Biochemist: The target is a FeoA family protein from Methanolacinia.

Target sequence: MFLTELSQSERGRITMIPGWGRARQDLALRGLSEGCTVKMISAGCGPVVVEVKGITLAIGRRMAGRIRVLRIDS

Starting minibinder: SRLKREVRRLLRRMRRHAGNDRRARRKIRRLSRRERRRLRRLFRRYRRRFDADGVVNLQKYGFPKGKAPSPLEAFAYYLIDKILKSQ

A model of the two together, with the target as the first chain:
Amino acid sequence: MFLTELSQSERGRITMIPGWGRARQDLALRGLSEGCTVKMISAGCGPVVVEVKGITLAIGRRMAGRIRVLRIDS
Amino acid sequence: SRLKREVRRLLRRMRRHAGNDRRARRKIRRLSRRERRRLRRLFRRYRRRFDADGVVNLQKYGFPKGKAPSPLEAFAYYLIDKILKSQ
Repeated sequence: MFLTELSQSERGRITMIPGWGRARQDLALRGLSEGCTVKMISAGCGPVVVEVKGITLAIGRRMAGRIRVLRIDS
Repeated sequence: SRLKREVRRLLRRMRRHAGNDRRARRKIRRLSRRERRRLRRLFRRYRRRFDADGVVNLQKYGFPKGKAPSPLEAFAYYLIDKILKSQ
């Protein structure tokens, strides 16, 4: 599923970040990389806001719609 | 103008959020005094880029954990990050 498809408070593991090495490096420098667990904070119509490793990131919605995740359920 | 007033409002809100973080307050103070005109120009230039590949660490600027900024606020944090990284 895509990151934008997580509901508020759901958690997911990042499985794929599209693009070339620079885009992946830029996200990694901000704490988001494949293998990370994220928690959805805001799933509204604007930017996607997530918590990863205790840090809150705002991600452009088109960018977030291309990141793949696996939902982590209880 | 509307954009100028909105930028001021956003910067004030950001200062309120950063109130406990000395480093974040200092960064925001520098921007509000020196880079306000540049910030307005960047609002026009970077909107599509933010949607397409934008990401910003909100904690770097003192935004509270577990909360979400408005879409316009999130974009403002992104622009400020771009301005400060270019220095």

Structural biologist: Every structure and every statement about binding here comes from computation, not from measurement.

Biochemist: What does Asp51→Phe + Val56→Asn + Lys67→Trp + Ala68→Ile do to the binder?

Structural biologist: It brings a large predicted loss, with no reliable docking. In the starting design, Asp51 and Val56 make backbone hydrogen bonds, the first to the target's Arg62 and Met63, the second to its Ala58. Lys67 and Ala68 lie by the target's Val49. Bulkier side chains may crowd the interface, but no single change can be blamed.

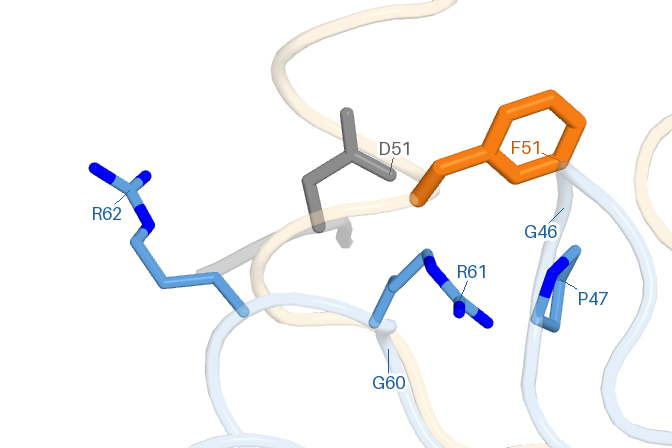
Asp51→Phe near the target's Pro47, Gly60 and Arg62, with the old side chain gray, the new one orange and target residues blue. Here and below, any dashes link polar atoms that lie close in one sampled model; the discussion ignores those that don't recur across predictions.

Biochemist: Next is Asp21→Asn + Lys27→Ala + Asn57→Ala + Lys67→Ala.

Structural biologist: That ranks lower than the start. Binder positions 21 and 27 are off the interface, and 67 is at its edge. Asn57 rests against the target's Leu57, which alanine only grazes, and the binder's Asp81 loses its salt bridge to the target's Arg30. The thinner contact could explain the drop.

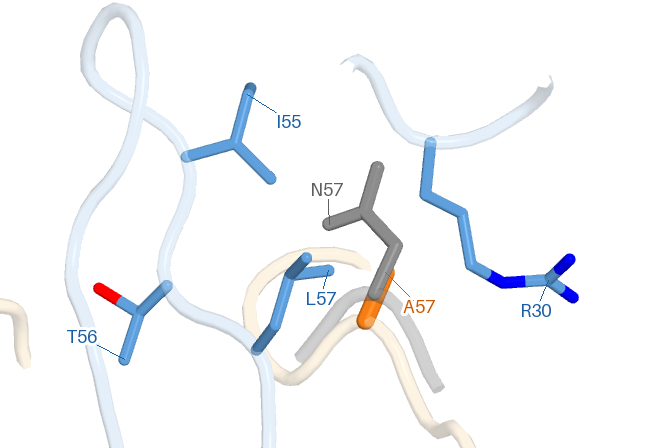
Asn57→Ala with the target's Arg30, Ile55, Thr56 and Leu57.

Biochemist: And Val55→Phe + Gln59→Lys?

Structural biologist: The modelled interaction gets weaker. Binder Val55 sits against the target's Leu27, Arg30 and Leu57. Phenylalanine reaches further, to Leu32 and Ile59, but the backbone hydrogen bond to Arg30 goes. Binder Lys59 keeps glutamine's contact with the target's Ile55 and loses Thr56. Touching more hydrophobic residues does not guarantee a better fit.

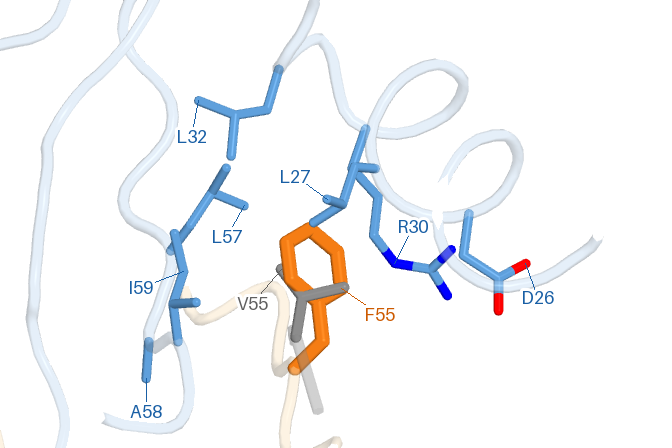
Val55→Phe among the target's Leu27, Arg30, Leu32, Leu57 and Ile59.

Biochemist: How does Val56→Arg + Gly66→Asp fare?

Structural biologist: It comes out far behind in the prediction, without a dependable placement. Val56 belongs to the binder strand that pairs with the target's strand at Ala58, and Gly66 skims the target's Ile41 and Thr56. Either new charge might disturb the local fold, and losing glycine also restricts the loop's backbone.

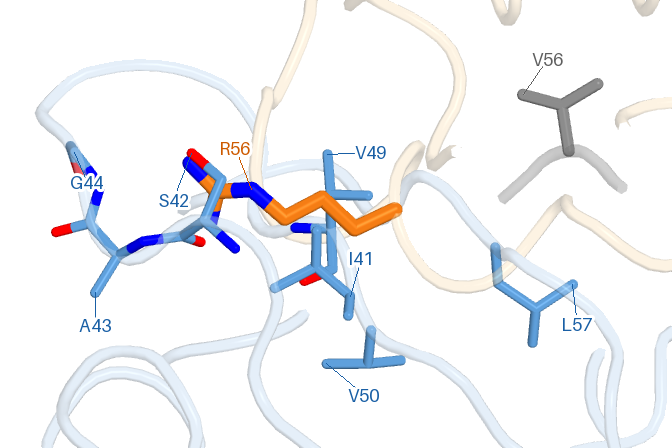
Val56→Arg, with the variant laid onto the earlier pose, near the target's Ile41, Val49 and Leu57.

Biochemist: What about Asp51→Tyr + Ala52→Met + Asn57→Arg + Leu58→Phe?

Structural biologist: This is expected to be a much weaker binder, and its position is unresolved. Binder residues 51 and 52 lie by the target's Arg62 and Met63, while 57 and 58 run along its strand from Thr56 to Ala58. All the replacements are larger, so they may hold the backbones too far apart.

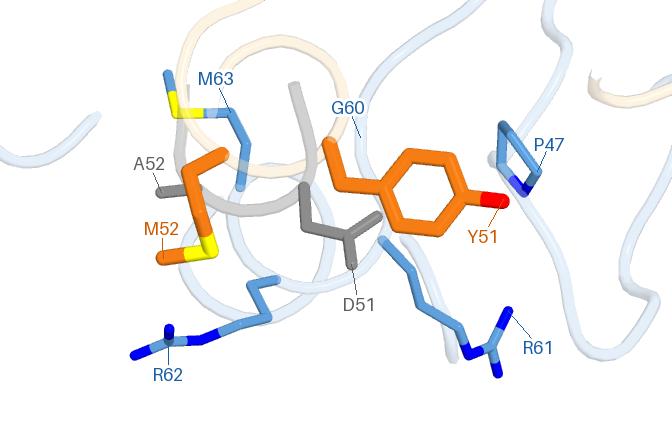
Asp51→Tyr + Ala52→Met, laid onto the earlier pose, by the target's Pro47, Arg62 and Met63.

Biochemist: Take Phe50→Tyr + Asn57→Leu + Leu58→Ile + Lys85→Gln.

Structural biologist: A large predicted loss follows. Tyr50 still meets the target's Pro47, Ile58 keeps leucine's contacts, and the binder's new Leu57 adds contact with the target's Ile55. Gln85 even removes a positive charge near the target's Arg30. Binder Val55 does slip off that arginine, but the contacts hardly explain so large a drop.

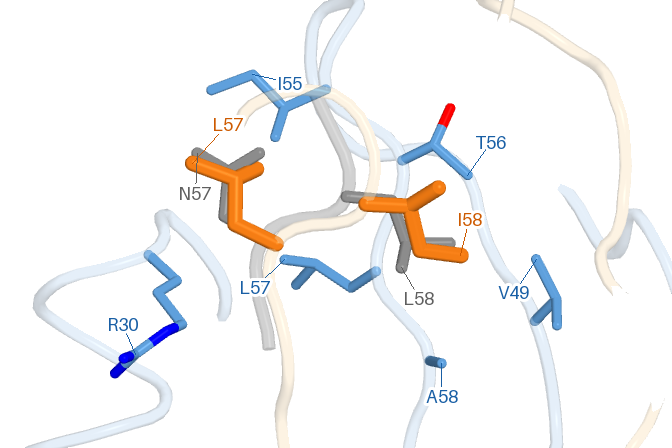
Leu58→Ile + Asn57→Leu beside the target's Ile55, Thr56, Leu57 and Ala58.

Biochemist: Now Asp53→Leu + Val55→Arg + Asn57→Tyr + Leu58→Ser.

Structural biologist: It ranks far lower, and no convincing complex forms. Asp53 only brushes the target's Met63, but the other changes rewrite the binder's pairing strand and the residue after it. Arginine at 55 is a plausible culprit, since it brings a positive charge to the target's Leu27, Leu57 and already positive Arg30.

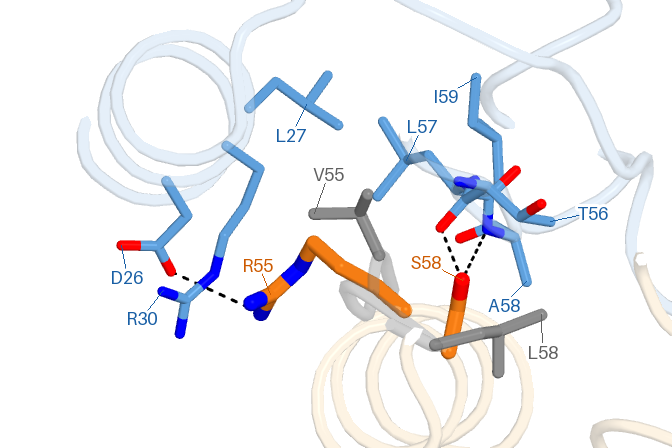
Val55→Arg + Leu58→Ser with the target's Leu27, Arg30, Thr56 and Leu57.

Biochemist: What happens with Ala52→Asp + Ala68→Lys?

Structural biologist: The prediction is essentially level, so the starting sequence remains the working design. The binder shifts: Asp52 makes backbone hydrogen bonds to the target's Arg61, Arg62 and Met63, while Asp51 gives up its own. Lys68 meets the target's Ile41 where alanine met Val49. It looks like an even trade.

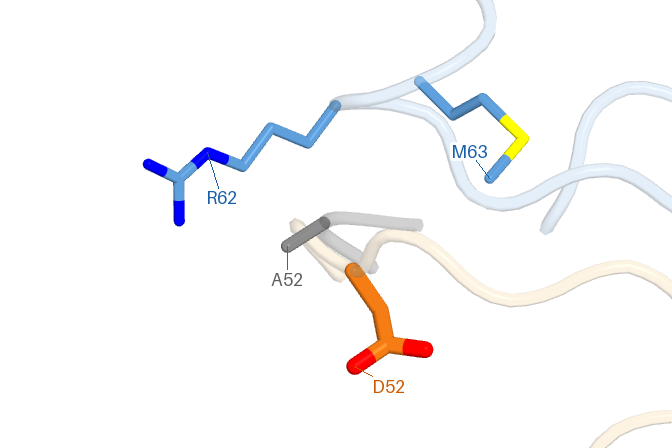
Ala52→Asp next to the target's Arg62 and Met63.

Biochemist: And Arg47→Gln + Ala52→Asp + Leu58→Thr + Gln59→Asn?

Structural biologist: That gives a predicted gain and becomes the working design. Asp52 forms a salt bridge with the target's Arg62, which alanine only grazed. Thr58 keeps the backbone pairing with the target's Thr56 and swaps leucine's nonpolar contacts for another hydrogen bond to that backbone. Asn59 bonds to Thr56's backbone and side chain, and the binder's Gly66 bonds to Thr56 too. Gln47 stays clear of the target. Short polar groups seem to suit this exposed strand edge, though the changes share the credit.

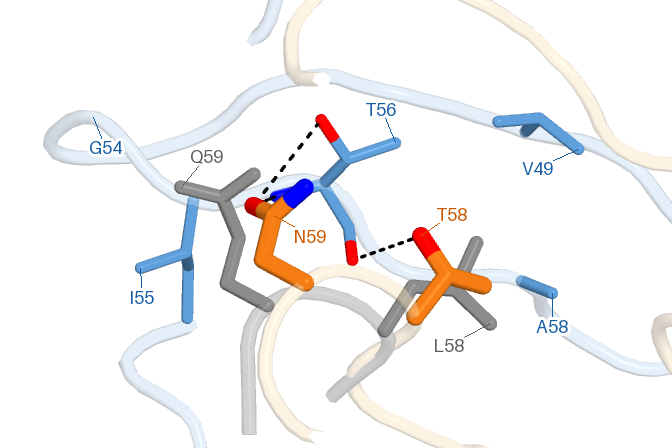
Gln59→Asn + Leu58→Thr around the target's Ile55, Thr56 and Ala58.

Biochemist: From there, what does Ile28→Leu + Asn57→Asp do?

Structural biologist: It comes out behind in the prediction. Binder position 28 is away from the target. Asn57 touches the target only lightly in the working design, and aspartate settles against its Ile55. A charge beside that hydrophobic side chain may be costly, or Leu28 may alter the binder's own fold.

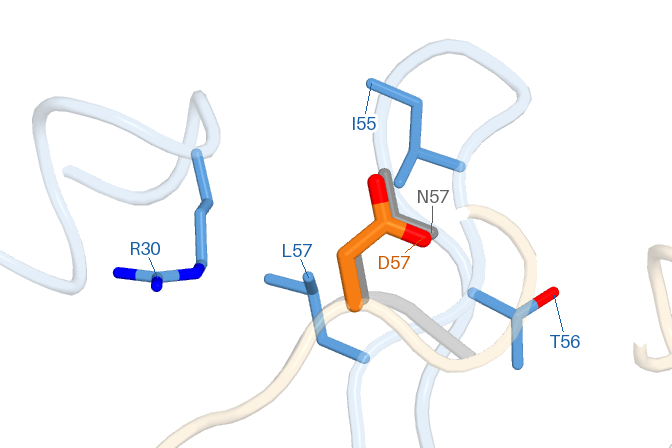
Asn57→Asp with the target's Arg30, Ile55, Thr56 and Leu57.

Biochemist: How about Glu35→Thr + Ser86→Asn?

Structural biologist: The modelled interaction gets stronger, and both changes join the working design. Neither loop position holds a contact with the target, before or after. Elsewhere, binder Phe50 gains contact with the target's Ala58, binder Val55 with its Leu57, and binder Arg48 no longer sits near its like-charged Arg62. Any effect is presumably indirect.

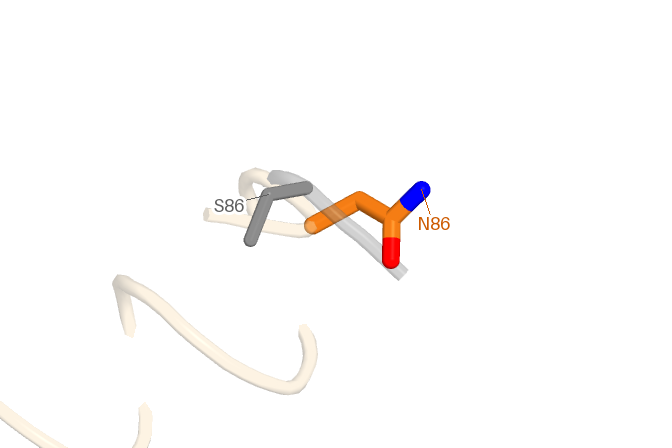
Ser86→Asn, with no target residue close enough to be drawn.

Biochemist: Next comes Asp51→Ala + Asp52→Tyr + Val56→Gly + Lys82→Thr.

Structural biologist: The predicted loss is large, and the docking becomes uncertain. The changes remove the salt bridges from binder Asp52 to the target's Arg62 and from binder Lys82 to its Asp26. Alanine also lacks Asp51's side-chain bond to the Arg62 backbone, and glycine probably loosens the binder's strand.

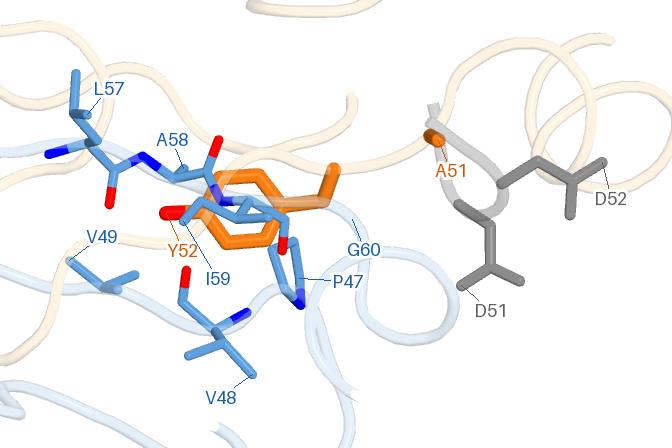
Asp52→Tyr + Asp51→Ala, laid onto the earlier pose, near the target's Pro47, Ala58 and Gly60.

Biochemist: What of Phe50→Asn + Val56→Ile?

Structural biologist: It ranks far lower, with no trustworthy pose. Phe50 covers the target's Pro47, Ala58 and Gly60, a surface that a small polar asparagine would struggle to cover. Isoleucine should still allow the backbone pairing at binder position 56, so I suspect the missing ring, though this pair cannot settle it.

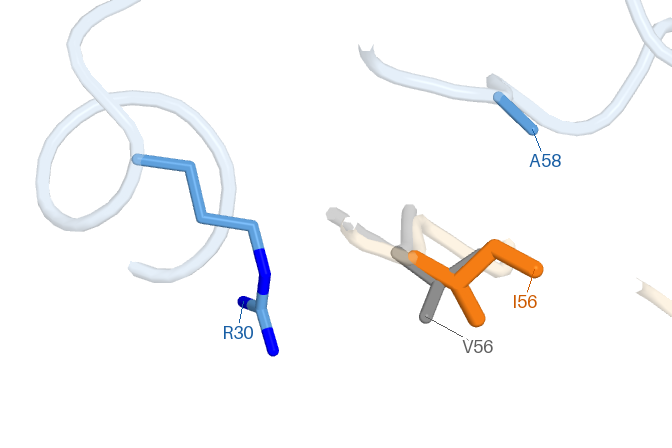
Val56→Ile by the target's Arg30 and Ala58.

Biochemist: And Val55→Arg + Thr58→Asn + Lys67→Tyr + Gln87→Pro?

Structural biologist: A much weaker binder is expected, again without a settled position. Lys67 and Gln87 are peripheral, but Val55 fits against the target's Asp26, Leu27, Arg30 and Leu57, and Thr58 bonds to its Thr56. Arginine may again be too long and charged for valine's place, and asparagine may miss threonine's bond.

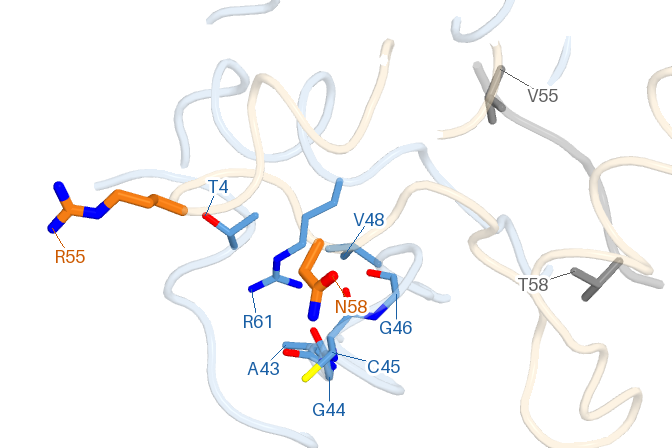
Val55→Arg + Thr58→Asn, laid onto the earlier pose, near the target's Cys45, Val48 and Arg61.

Biochemist: Consider Val55→Ser + Asn59→Leu + Lys67→Glu + Gln87→Met.

Structural biologist: That falls far behind in the prediction and cannot be placed reliably. Serine offers less nonpolar surface than valine to the target's Leu27 and Leu57, and leucine's side chain cannot reproduce Asn59's hydrogen bonding to the target's Thr56. Both seem likelier causes than the changes at the binder's marginal positions 67 and 87.

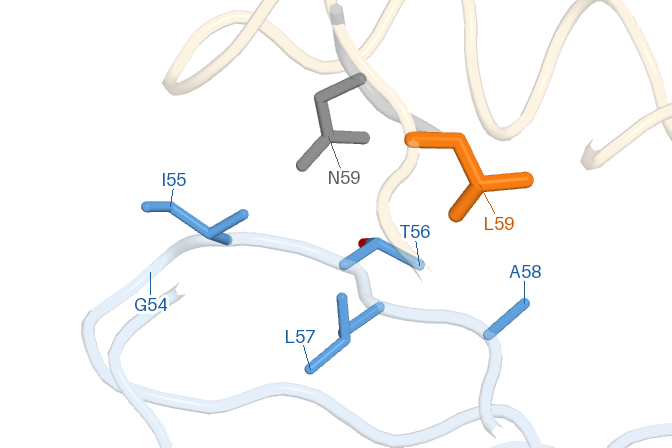
Asn59→Leu beside the target's Gly54, Ile55 and Thr56.

Biochemist: What does Asp52→Glu + Val56→Glu + Asp81→Phe + Lys82→Glu give?

Structural biologist: The modelled interaction gets much weaker, and the pose is in doubt. Phe81 cannot keep aspartate's salt bridge to the target's Arg30, and Glu82 puts a negative charge where lysine paired with the target's Asp26. Glu52 retains its charge with a longer reach, while Glu56 favors a strand less than valine does.

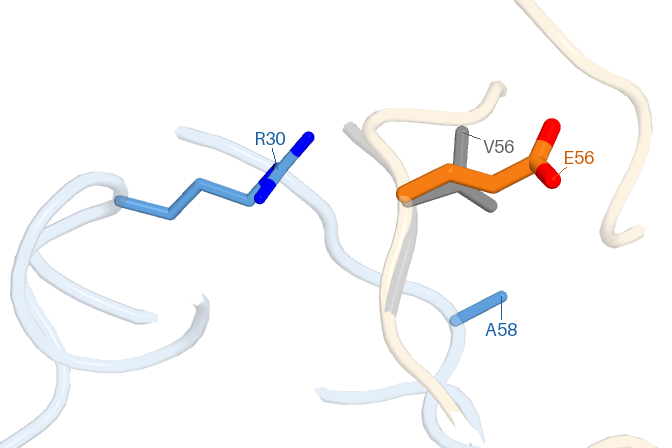
Val56→Glu with the target's Arg30 and Ala58.

Biochemist: How does Thr58→Leu + Ala68→Lys compare?

Structural biologist: It is a predicted loss. Leucine keeps the backbone pairing with the target's Thr56 and touches its Ala58, but lacks threonine's extra hydrogen bond. Lys68 lies against the target's Ser42 instead of Val49. The bonds from binder Gly66 to Thr56 and binder Lys82 to the target's Asp26 also go. This fits a preference for threonine at 58, without isolating it.

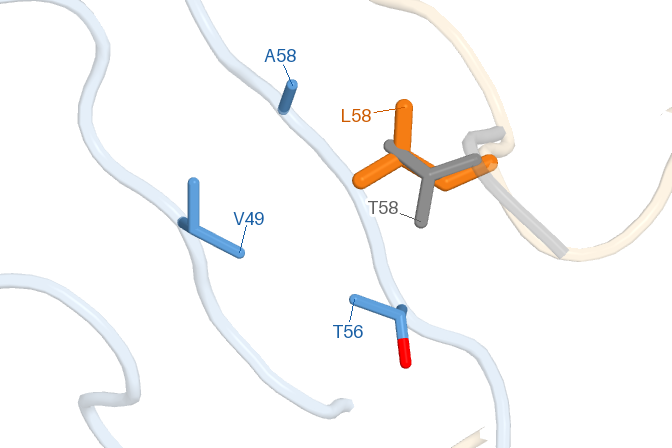
Thr58→Leu near the target's Val49, Thr56 and Ala58.

Biochemist: And Thr58→Leu + Asn59→Gln + Lys67→Ala + Ala68→Ser?

Structural biologist: That ranks far lower. Gln59 still hydrogen-bonds to the target's Thr56, but Leu58 again lacks threonine's extra bond, Ala67 loses touch with the target, and Ser68 leaves its Val49. Further off, binder Phe50 loses the target's Ala58, and Asp51 loses its backbone bonds to Arg62 and Met63. New contacts from binder Asp52 and Asp53 to Arg62 apparently do not compensate.

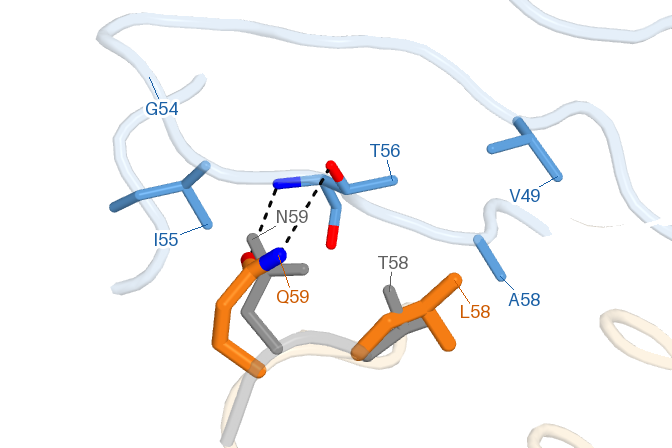
Thr58→Leu + Asn59→Gln with the target's Val49, Ile55, Thr56 and Ala58.

Biochemist: Which design is best overall?

Structural biologist: The one carrying Glu35→Thr + Arg47→Gln + Ala52→Asp + Leu58→Thr + Gln59→Asn + Ser86→Asn. It is expected to be a much stronger binder than the start, and its interface is modelled with confidence.

Final sequence: SRLKREVRRLLRRMRRHAGNDRRARRKIRRLSRRTRRRLRRLFRRYQRRFDDDGVVNTNKYGFPKGKAPSPLEAFAYYLIDKILKNQ

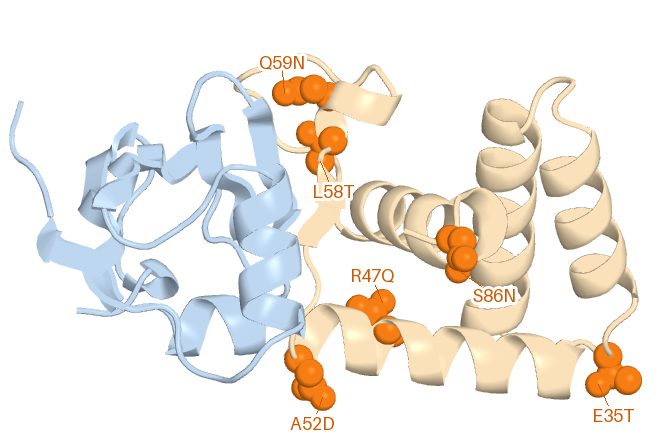
The whole final complex, with the target pale blue, the binder pale orange and side chains that differ from the start as orange spheres.

Biochemist: So what does this target want from a binder?

Structural biologist: The predictions favor backbone pairing, with binder Gly54, Val56 and Thr58 running along the target's Gly60, Ala58 and Thr56. Short polar side chains at binder 58 and 59, threonine and asparagine, add hydrogen bonds to Thr56.

Nonpolar contacts flank that pairing. The favored binder has an aromatic ring at 50 over the target's Pro47, Pro71 beside the same residue, a compact valine at 55 against the target's Leu27 and Leu57, and Ala68 and Pro69 on its Val49. Charges complete the fit: binder Asp51 and Asp52 at the target's Arg62, Asp81 opposite its Arg30, and Lys82 opposite its Asp26.

The predictions argue against bulky, charged or small polar replacements at binder 55, and against stripping the salt bridges. Every variant that replaces the binder's Phe50, Asp51, Val56 or Asn57 also ranks lower. Those changes always come with others, so these are positions to treat cautiously rather than proven requirements.